The target is a BrnT family toxin from Calothrix elsteri.

Target sequence: MKFDWDTNKAASNLSKHGVSFEEAQTVFDDSLYVDFYDPEHSVNEERYLIVGESKRGRLLIVSYTERGDSIRLISARELTRLEREIYEER

Starting minibinder sequence: SLAREIYRAADDIARKAGGDPELFKRYFERAYARFRSRLTMSKSTFEMLLYRAYQLARRRRLQ

The predicted pose of the binder on its target:
Amino acid sequence: MKFDWDTNKAASNLSKHGVSFEEAQTVFDDSLYVDFYDPEHSVNEERYLIVGESKRGRLLIVSYTERGDSIRLISARELTRLEREIYEER
Amino acid sequence: SLAREIYRAADDIARKAGGDPELFKRYFERAYARFRSRLTMSKSTFEMLLYRAYQLARRRRLQ
């Protein structure tokens, strides 16, 4: 699986959310990840959300789009406490 | 807690909608309306988390 991103967006995301896109791409290696089509942000291209655990052990939500055979990362952040509680509630 | 209320709502949806995607979408809209003033996430994020909880509840009910 190939990943790319805008380097300015990656720097902004790291500054704002404390999550590098290098870490964010590792969520796609989580065998338990959940993905979801995001119609609210799918204007000129289809956007998706993925939630899962990064290789650094954090639960992240990552926004992405598909570009041919690659995944373009758009944004990434940790789940909030409420989101984490819903995700982990049994 | 709010998370527990949401999870119980997902279980209720699993009972009432079963695997019907049109019914899930209707019940999701009601759940969103019920909880929205207490949520700090987007509607799409809430739907994704609720859908996951609903699918887990469906699996438990089928066992």
């Amino acid at each position: 699986m190939k990943f790319d991103w805008d380097t300015n967006k990656a720097a902004s995301n790291l500054s704002k959310h404390g999550v590098s896109f290098e870490e964010a791409q590792t969520v796609f290696d989580d065998s338990l990840y959940v993905d979801f089509y995001d119609p609210e942000h799918s204007v000129n291209e289809e956007r998706y959300l993925i939630v899962g655990e990064s290789k650094r052990g954090r639960l992240l939500i990552v926004s992405y789009t598909e570009r041919g055979d690659s995944i373009r990362l758009i944004s990434a952040r940790e789940l909030t406490r409420l989101e984490r509680e819903i995700y982990e509630e049994r | 807690s709010l998370a527990r209320e949401i999870y119980r709502a997902a279980d209720d949806i699993a009972r009432k909608a079963g695997g019907d995607p049109e019914l899930f979408k209707r019940y999701f809209e009601r759940a969103y309306a019920r909880f929205r003033s207490r949520l700090t996430m987007s509607k799409s994020t809430f739907e994704m988390l609720l859908y996951r909880a609903y699918q887990l509840a469906r699996r438990r009910r089928l066992q």

Every structure and binding outcome described here is a computed prediction, and none comes from a measurement.

## Variant 1: A3Y/Y7A/L50M

The swaps A3Y/Y7A/L50M are predicted to be harmful relative to the starting binder, which serves as the template until a variant improves on it. In the binder's first helix, A3 rests against target E85, while Y7 lies against target E89 and R90 and hydrogen-bonds to the backbone of E89. L50, in the third helix, has no consistent partner on the target.

The variant cannot be placed reliably, so its new contacts are unknown. Losing the ring and hydroxyl of Y7 is a plausible cause, though the three swaps cannot be judged separately.

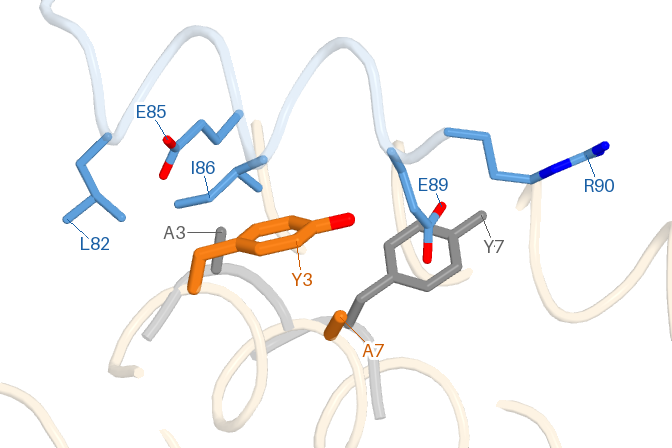
Binder swaps A3Y/Y7A are shown with old side chains in gray, new ones in orange, and target L82, E85, I86, E89 and R90 in blue. Here and below, any dashes link polar atoms that lie close in one sampled model; the discussion ignores those that don't recur across predictions.

## Variant 2: R4F/I6E/R52K

Together, R4F/I6E/R52K are predicted to be very harmful, and the template stays. Binder R4 makes no lasting contact, but I6 sits against target I86. Binder R52 touches target V34 and Y87 and hydrogen-bonds to the Y87 backbone.

No dependable complex emerges for the variant. Glutamate at position 6 would put a charge against a hydrophobic side chain, and lysine lacks the flat guanidinium group that lets arginine both stack and donate several hydrogen bonds. Either change could contribute.

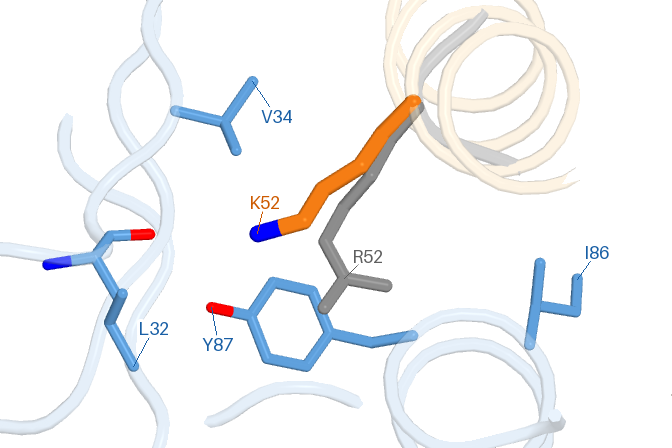
R52K is shown near target L32, V34, I86 and Y87, with the variant overlaid on the template's pose.

## Variant 3: A53L

A53L alone is predicted to be strongly harmful and is discarded. A53, in the binder's third helix, has no stable contact with the target, and the variant's binding position is uncertain, so contacts do not explain the result. One possibility is that leucine needs more room than this site offers, either within the binder or at the edge of the interface.

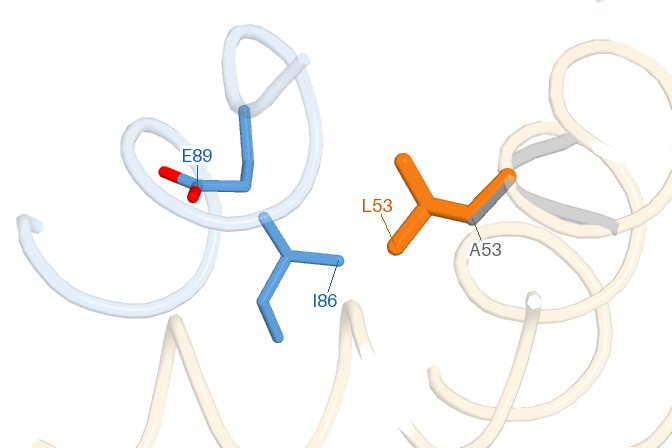
A53L is superimposed on the template's pose beside target I86 and E89.

## Variant 4: I6V/M41E/E47D

The combination I6V/M41E/E47D is predicted to be very harmful, leaving the template unchanged. All three binder positions touch the target: I6 meets I86, the loop residue M41 meets L82 and E83, and E47 meets F36.

The variant has no well-defined placement. Valine and aspartate each remove a carbon from a contacting side chain, while glutamate at position 41 would bring a negative charge toward target E83. Looser packing and repulsion are both reasonable suspects.

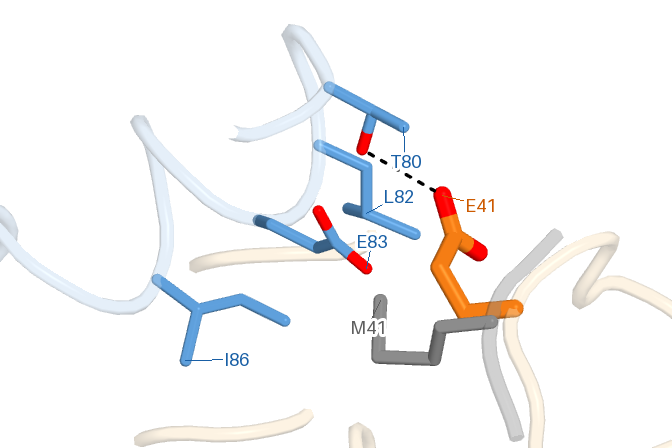
M41E is shown with target T80, L82, E83 and I86.

## Variant 5: M48E

Predictions mark M48E as severely harmful, so methionine stays. From the third helix, binder M48 reaches target F36, L49 and V51, which form a hydrophobic patch on the strands.

With glutamate, the binder no longer docks convincingly. Burying a carboxylate means stripping away its water, and these target side chains offer no polar partner in return. That cost, along with losing methionine's fit, probably accounts for the outcome.

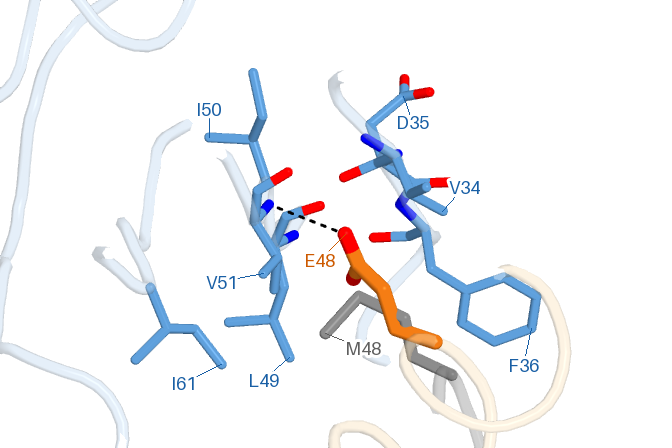
M48E is shown among target strand residues including V34, F36, L49, V51 and I61.

## Variant 6: A3R/M48G/R52H

A3R/M48G/R52H is predicted to be highly harmful and is not carried forward. In the template, these positions contact target E85, the hydrophobic strand patch, and V34 and Y87, respectively.

The new contacts cannot be read with any confidence. Glycine removes the side chain that covers the patch and also tends to destabilize helices, while histidine may be too short to reach the backbone of target Y87. With those two swaps present, the result says little about A3R itself.

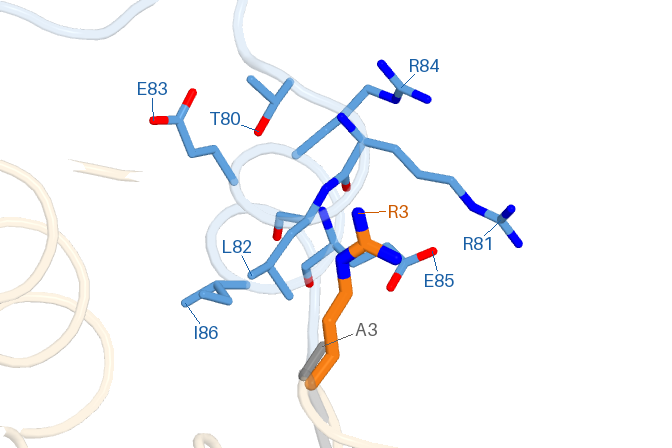
A3R is laid onto the template's pose alongside target residues T80 through I86.

## Variant 7: E47Y

E47Y is predicted to be harmless, performing about as well as the template, which keeps E47. Both glutamate and tyrosine lean against target F36 from the binder's third helix. An aromatic ring might seem the better partner for phenylalanine, but it picks up no further target residues. Tolerance of such different side chains suggests a peripheral contact.

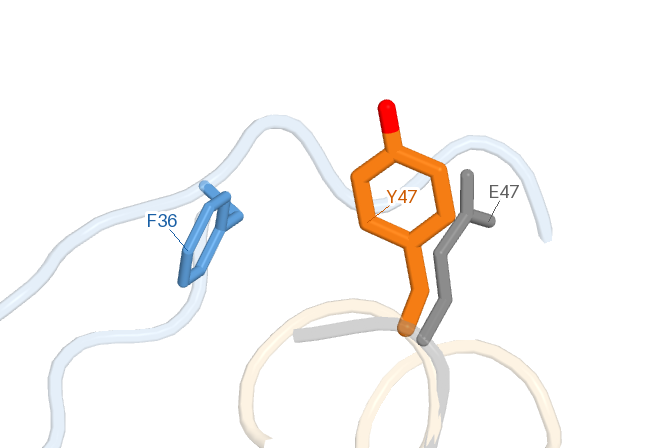
E47Y is shown next to target F36.

## Variant 8: M41R

The loop swap M41R is predicted to be very harmful and is dropped. Binder M41 lies against target L82 and E83, whereas the arginine variant finds no reliable binding position.

Arginine could in principle pair with target E83, but a nearby opposite charge does not guarantee a useful salt bridge. This site seems to prefer an uncharged side chain that packs well, a reading also consistent with the variant containing M41E.

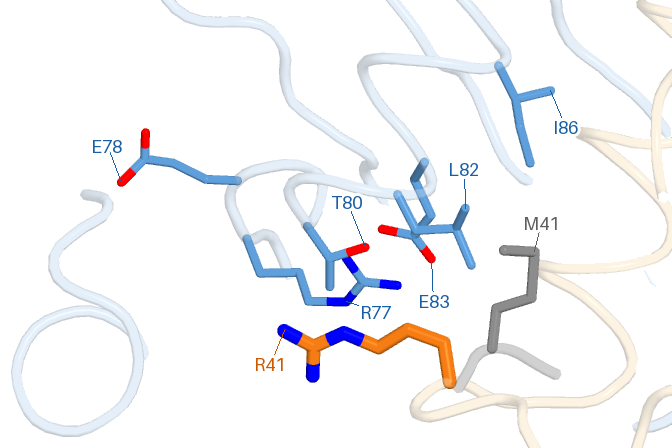
M41R is shown with target R77, E78, T80, L82, E83 and I86.

## Variant 9: T45V/L56R/A57L

Three swaps in the third helix, T45V/L56R/A57L, are predicted to be helpful, and this variant becomes the template. Binder T45 touches target I61; valine keeps that contact and adds target E83. Position 56, previously without a steady partner, now places an arginine near the like-charged target R90. Position 57 stays unengaged, while binder Y51 gains a contact with target F36.

Valine resembles threonine with a methyl in place of the hydroxyl, which should suit the hydrophobic target I61. The two neighboring positive charges look less favorable. Still, the gain belongs to the set, since no swap is tested alone.

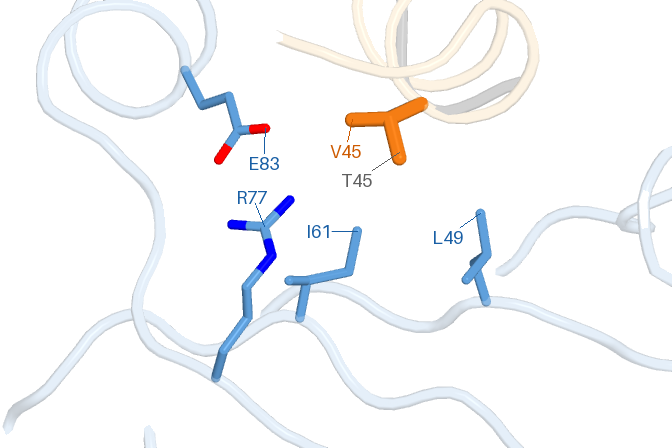
T45V is shown with target L49, I61, R77 and E83.

## Variant 10: V45I

Against the new template, V45I is predicted to be neutral, so valine remains. Isoleucine touches the same target residues, I61 and E83. Nearby, binder M48 trades target L49 for V34, and binder E47 and Y51 lose touch with target F36. The interface appears to accommodate the extra carbon by rearranging, with no net benefit.

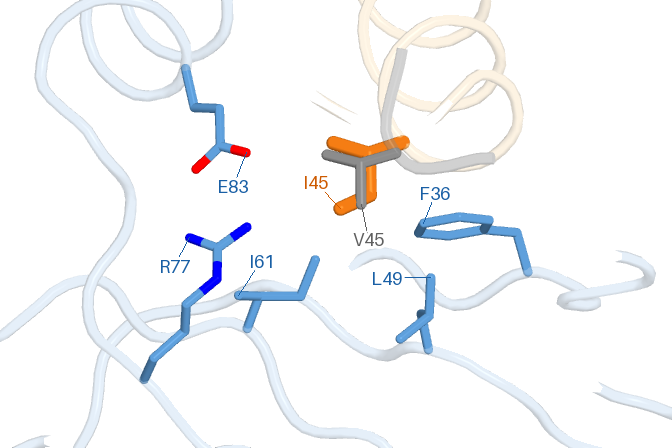
V45I is shown amid target F36, L49, I61, R77 and E83.

## Variant 11: A3K

In the first helix, A3K is predicted to be helpful and joins the template. The outgoing alanine contacts target E85 and I86, while lysine contacts L82 and E85. Its long carbon chain can lie along the target helix, and its positive tip plausibly suits this acidic stretch.

The effect may be partly indirect. Binder Y7 shifts from target R90 to I86, binder M48 gains target Y87, and binder R56 gains target E89. Meanwhile, binder V45 loses target E83 and binder E47 loses target F36.

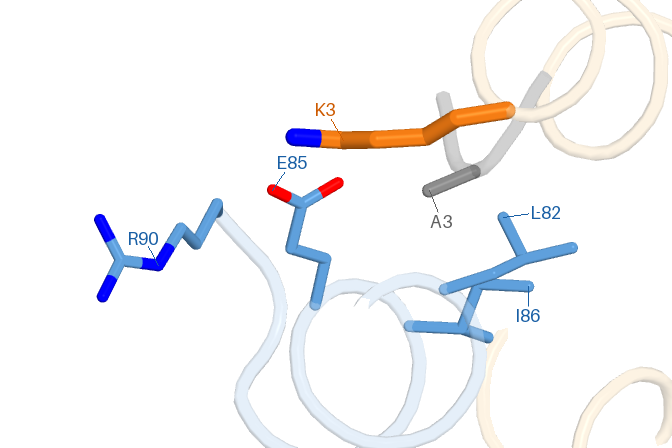
A3K is shown beside target L82, E85, I86 and R90.

## Variant 12: L2Y

L2Y is predicted to be strongly harmful, and the template keeps its leucine. Both side chains rest on target L82 from the start of the binder's first helix, and no other contact changes, which leaves the loss unexplained. The larger, more polar tyrosine may simply fit less well against a leucine.

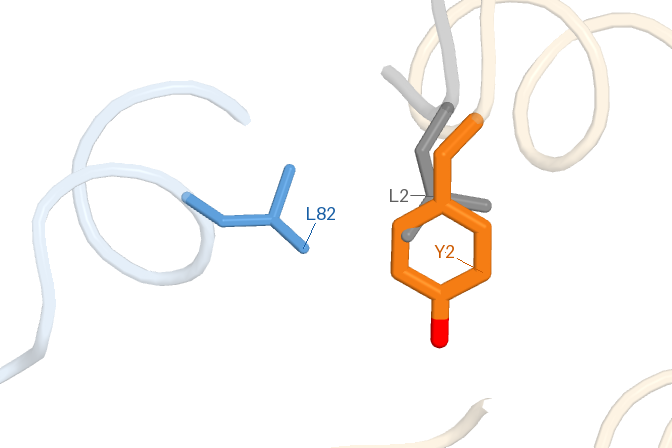
L2Y is shown against target L82.

## Variant 13: M48L

The prediction for M48L is that it is very harmful, so it is set aside. In the template, M48 contacts target V34, F36 and Y87. Leucine keeps V34 and F36 but exchanges Y87 for V51. Binder E47 regains target F36, yet binder L2 loses target L82, and the backbone hydrogen bond from binder K43 to target E40 disappears.

Hydrophobicity alone is evidently not enough here. Methionine's flexible, unbranched chain may span the target's strands and helix in a way that branched leucine, charged glutamate and tiny glycine cannot.

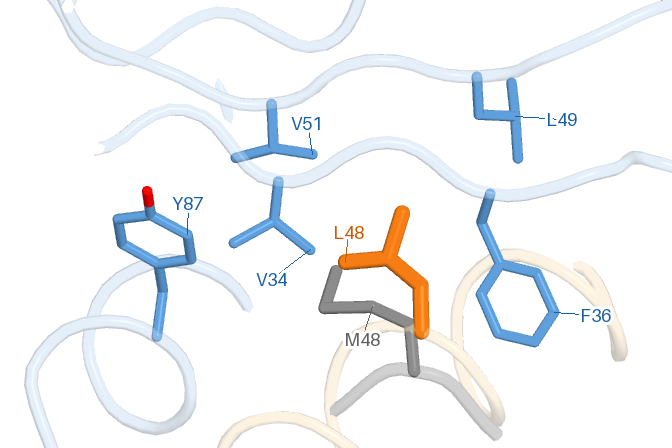
M48L is shown with target V34, F36, L49, V51 and Y87.

## Variant 14: S44R

S44R is predicted to be severely harmful and is not kept. Near the start of the third helix, binder S44 hydrogen-bonds to D38 in a target loop. With arginine there, the arrangement of the complex becomes uncertain. Although its charge complements aspartate, arginine is probably too long for a place where a small hydroxyl already reaches its partner.

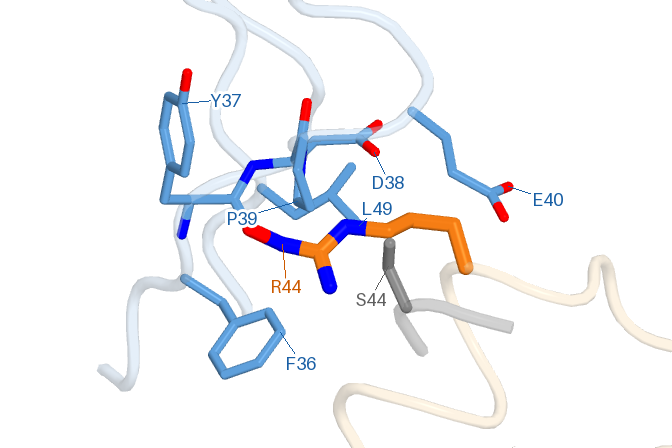
S44R is shown near target F36, Y37, D38, P39, E40 and L49.

## Variant 15: K43Q

The swap K43Q is predicted to be harmless but brings no real gain, so the template keeps lysine. Either residue hydrogen-bonds to target E40 through the binder's backbone, which likely explains why the side chain matters little. A salt bridge also appears between binder K3 and target E89, without changing the overall outcome.

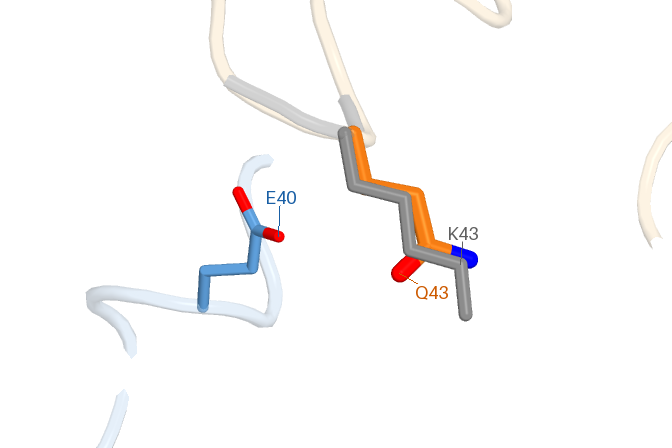
K43Q is shown beside target E40.

## Variant 16: L57R

L57R is predicted to be helpful and is adopted. Leucine at this third-helix position has no regular contact with the target, whereas arginine forms a salt bridge with target E89. The backbone hydrogen bond between binder K43 and target E40 is lost, apparently at an affordable cost. Unlike the arginines tried at positions 41 and 44, this one replaces a side chain that was not engaging the target, which may be why its charge pays off.

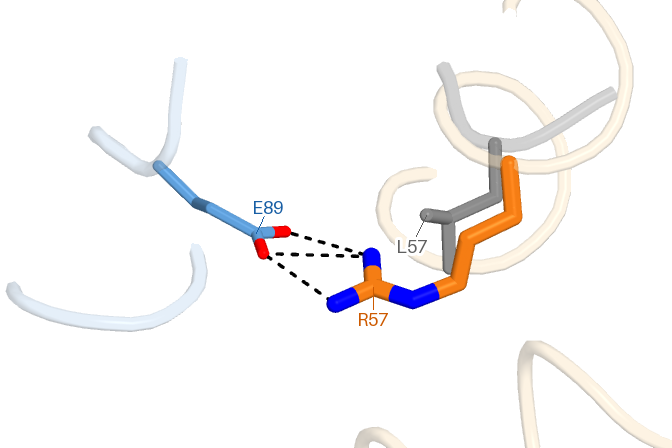
L57R is shown with target E89.

## The resulting design

Variant 16 is the best design overall. It carries A3K/T45V/L56R/A57R relative to the starting binder and is predicted to be far better, with a confidently modelled interface.

Final sequence: SLKREIYRAADDIARKAGGDPELFKRYFERAYARFRSRLTMSKSVFEMLLYRAYQRRRRRRLQ

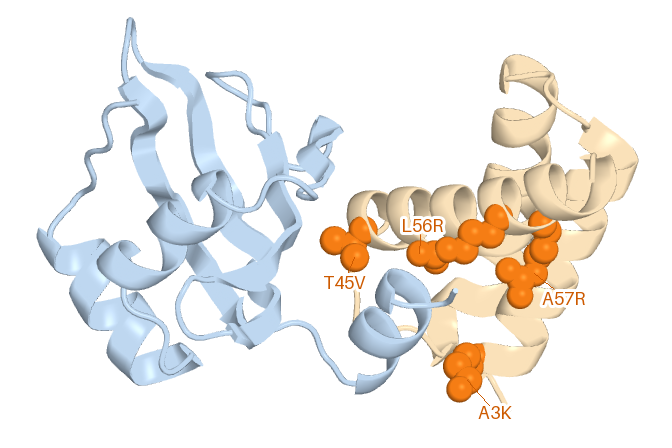
The whole final complex is shown with the target in pale blue, the binder in pale orange, and side chains that differ from the start as orange spheres.

The predictions favor a closely fitted hydrophobic center. Binder M48 covers target V34, F36, V51 and Y87, and no tested replacement matches it. Beside it, binder L49 lies against target E83, I86 and Y87, while valine or isoleucine at position 45 suits target I61. Along the target helix and its tail, binder L2 meets L82, M41 meets E83, I6 meets I86, and Y7 meets I86 and E89.

Around that center, they favor a small hydrogen-bonding residue, S44, facing target D38, and long, positive side chains facing the target's acidic C-terminal stretch. Binder K3 forms a salt bridge with target E85, and binder R56 and R57 both pair with target E89. The binder's arginines also hydrogen-bond to the target backbone: R52 at Y87, R56 at I86, Y87 and E89, and R60 at R90.

Binder positions 43 and 47 appear to allow some variation. The predictions argue against charge at 41 or 48, leucine at 48, and bulkier side chains at 2, 44 or 53.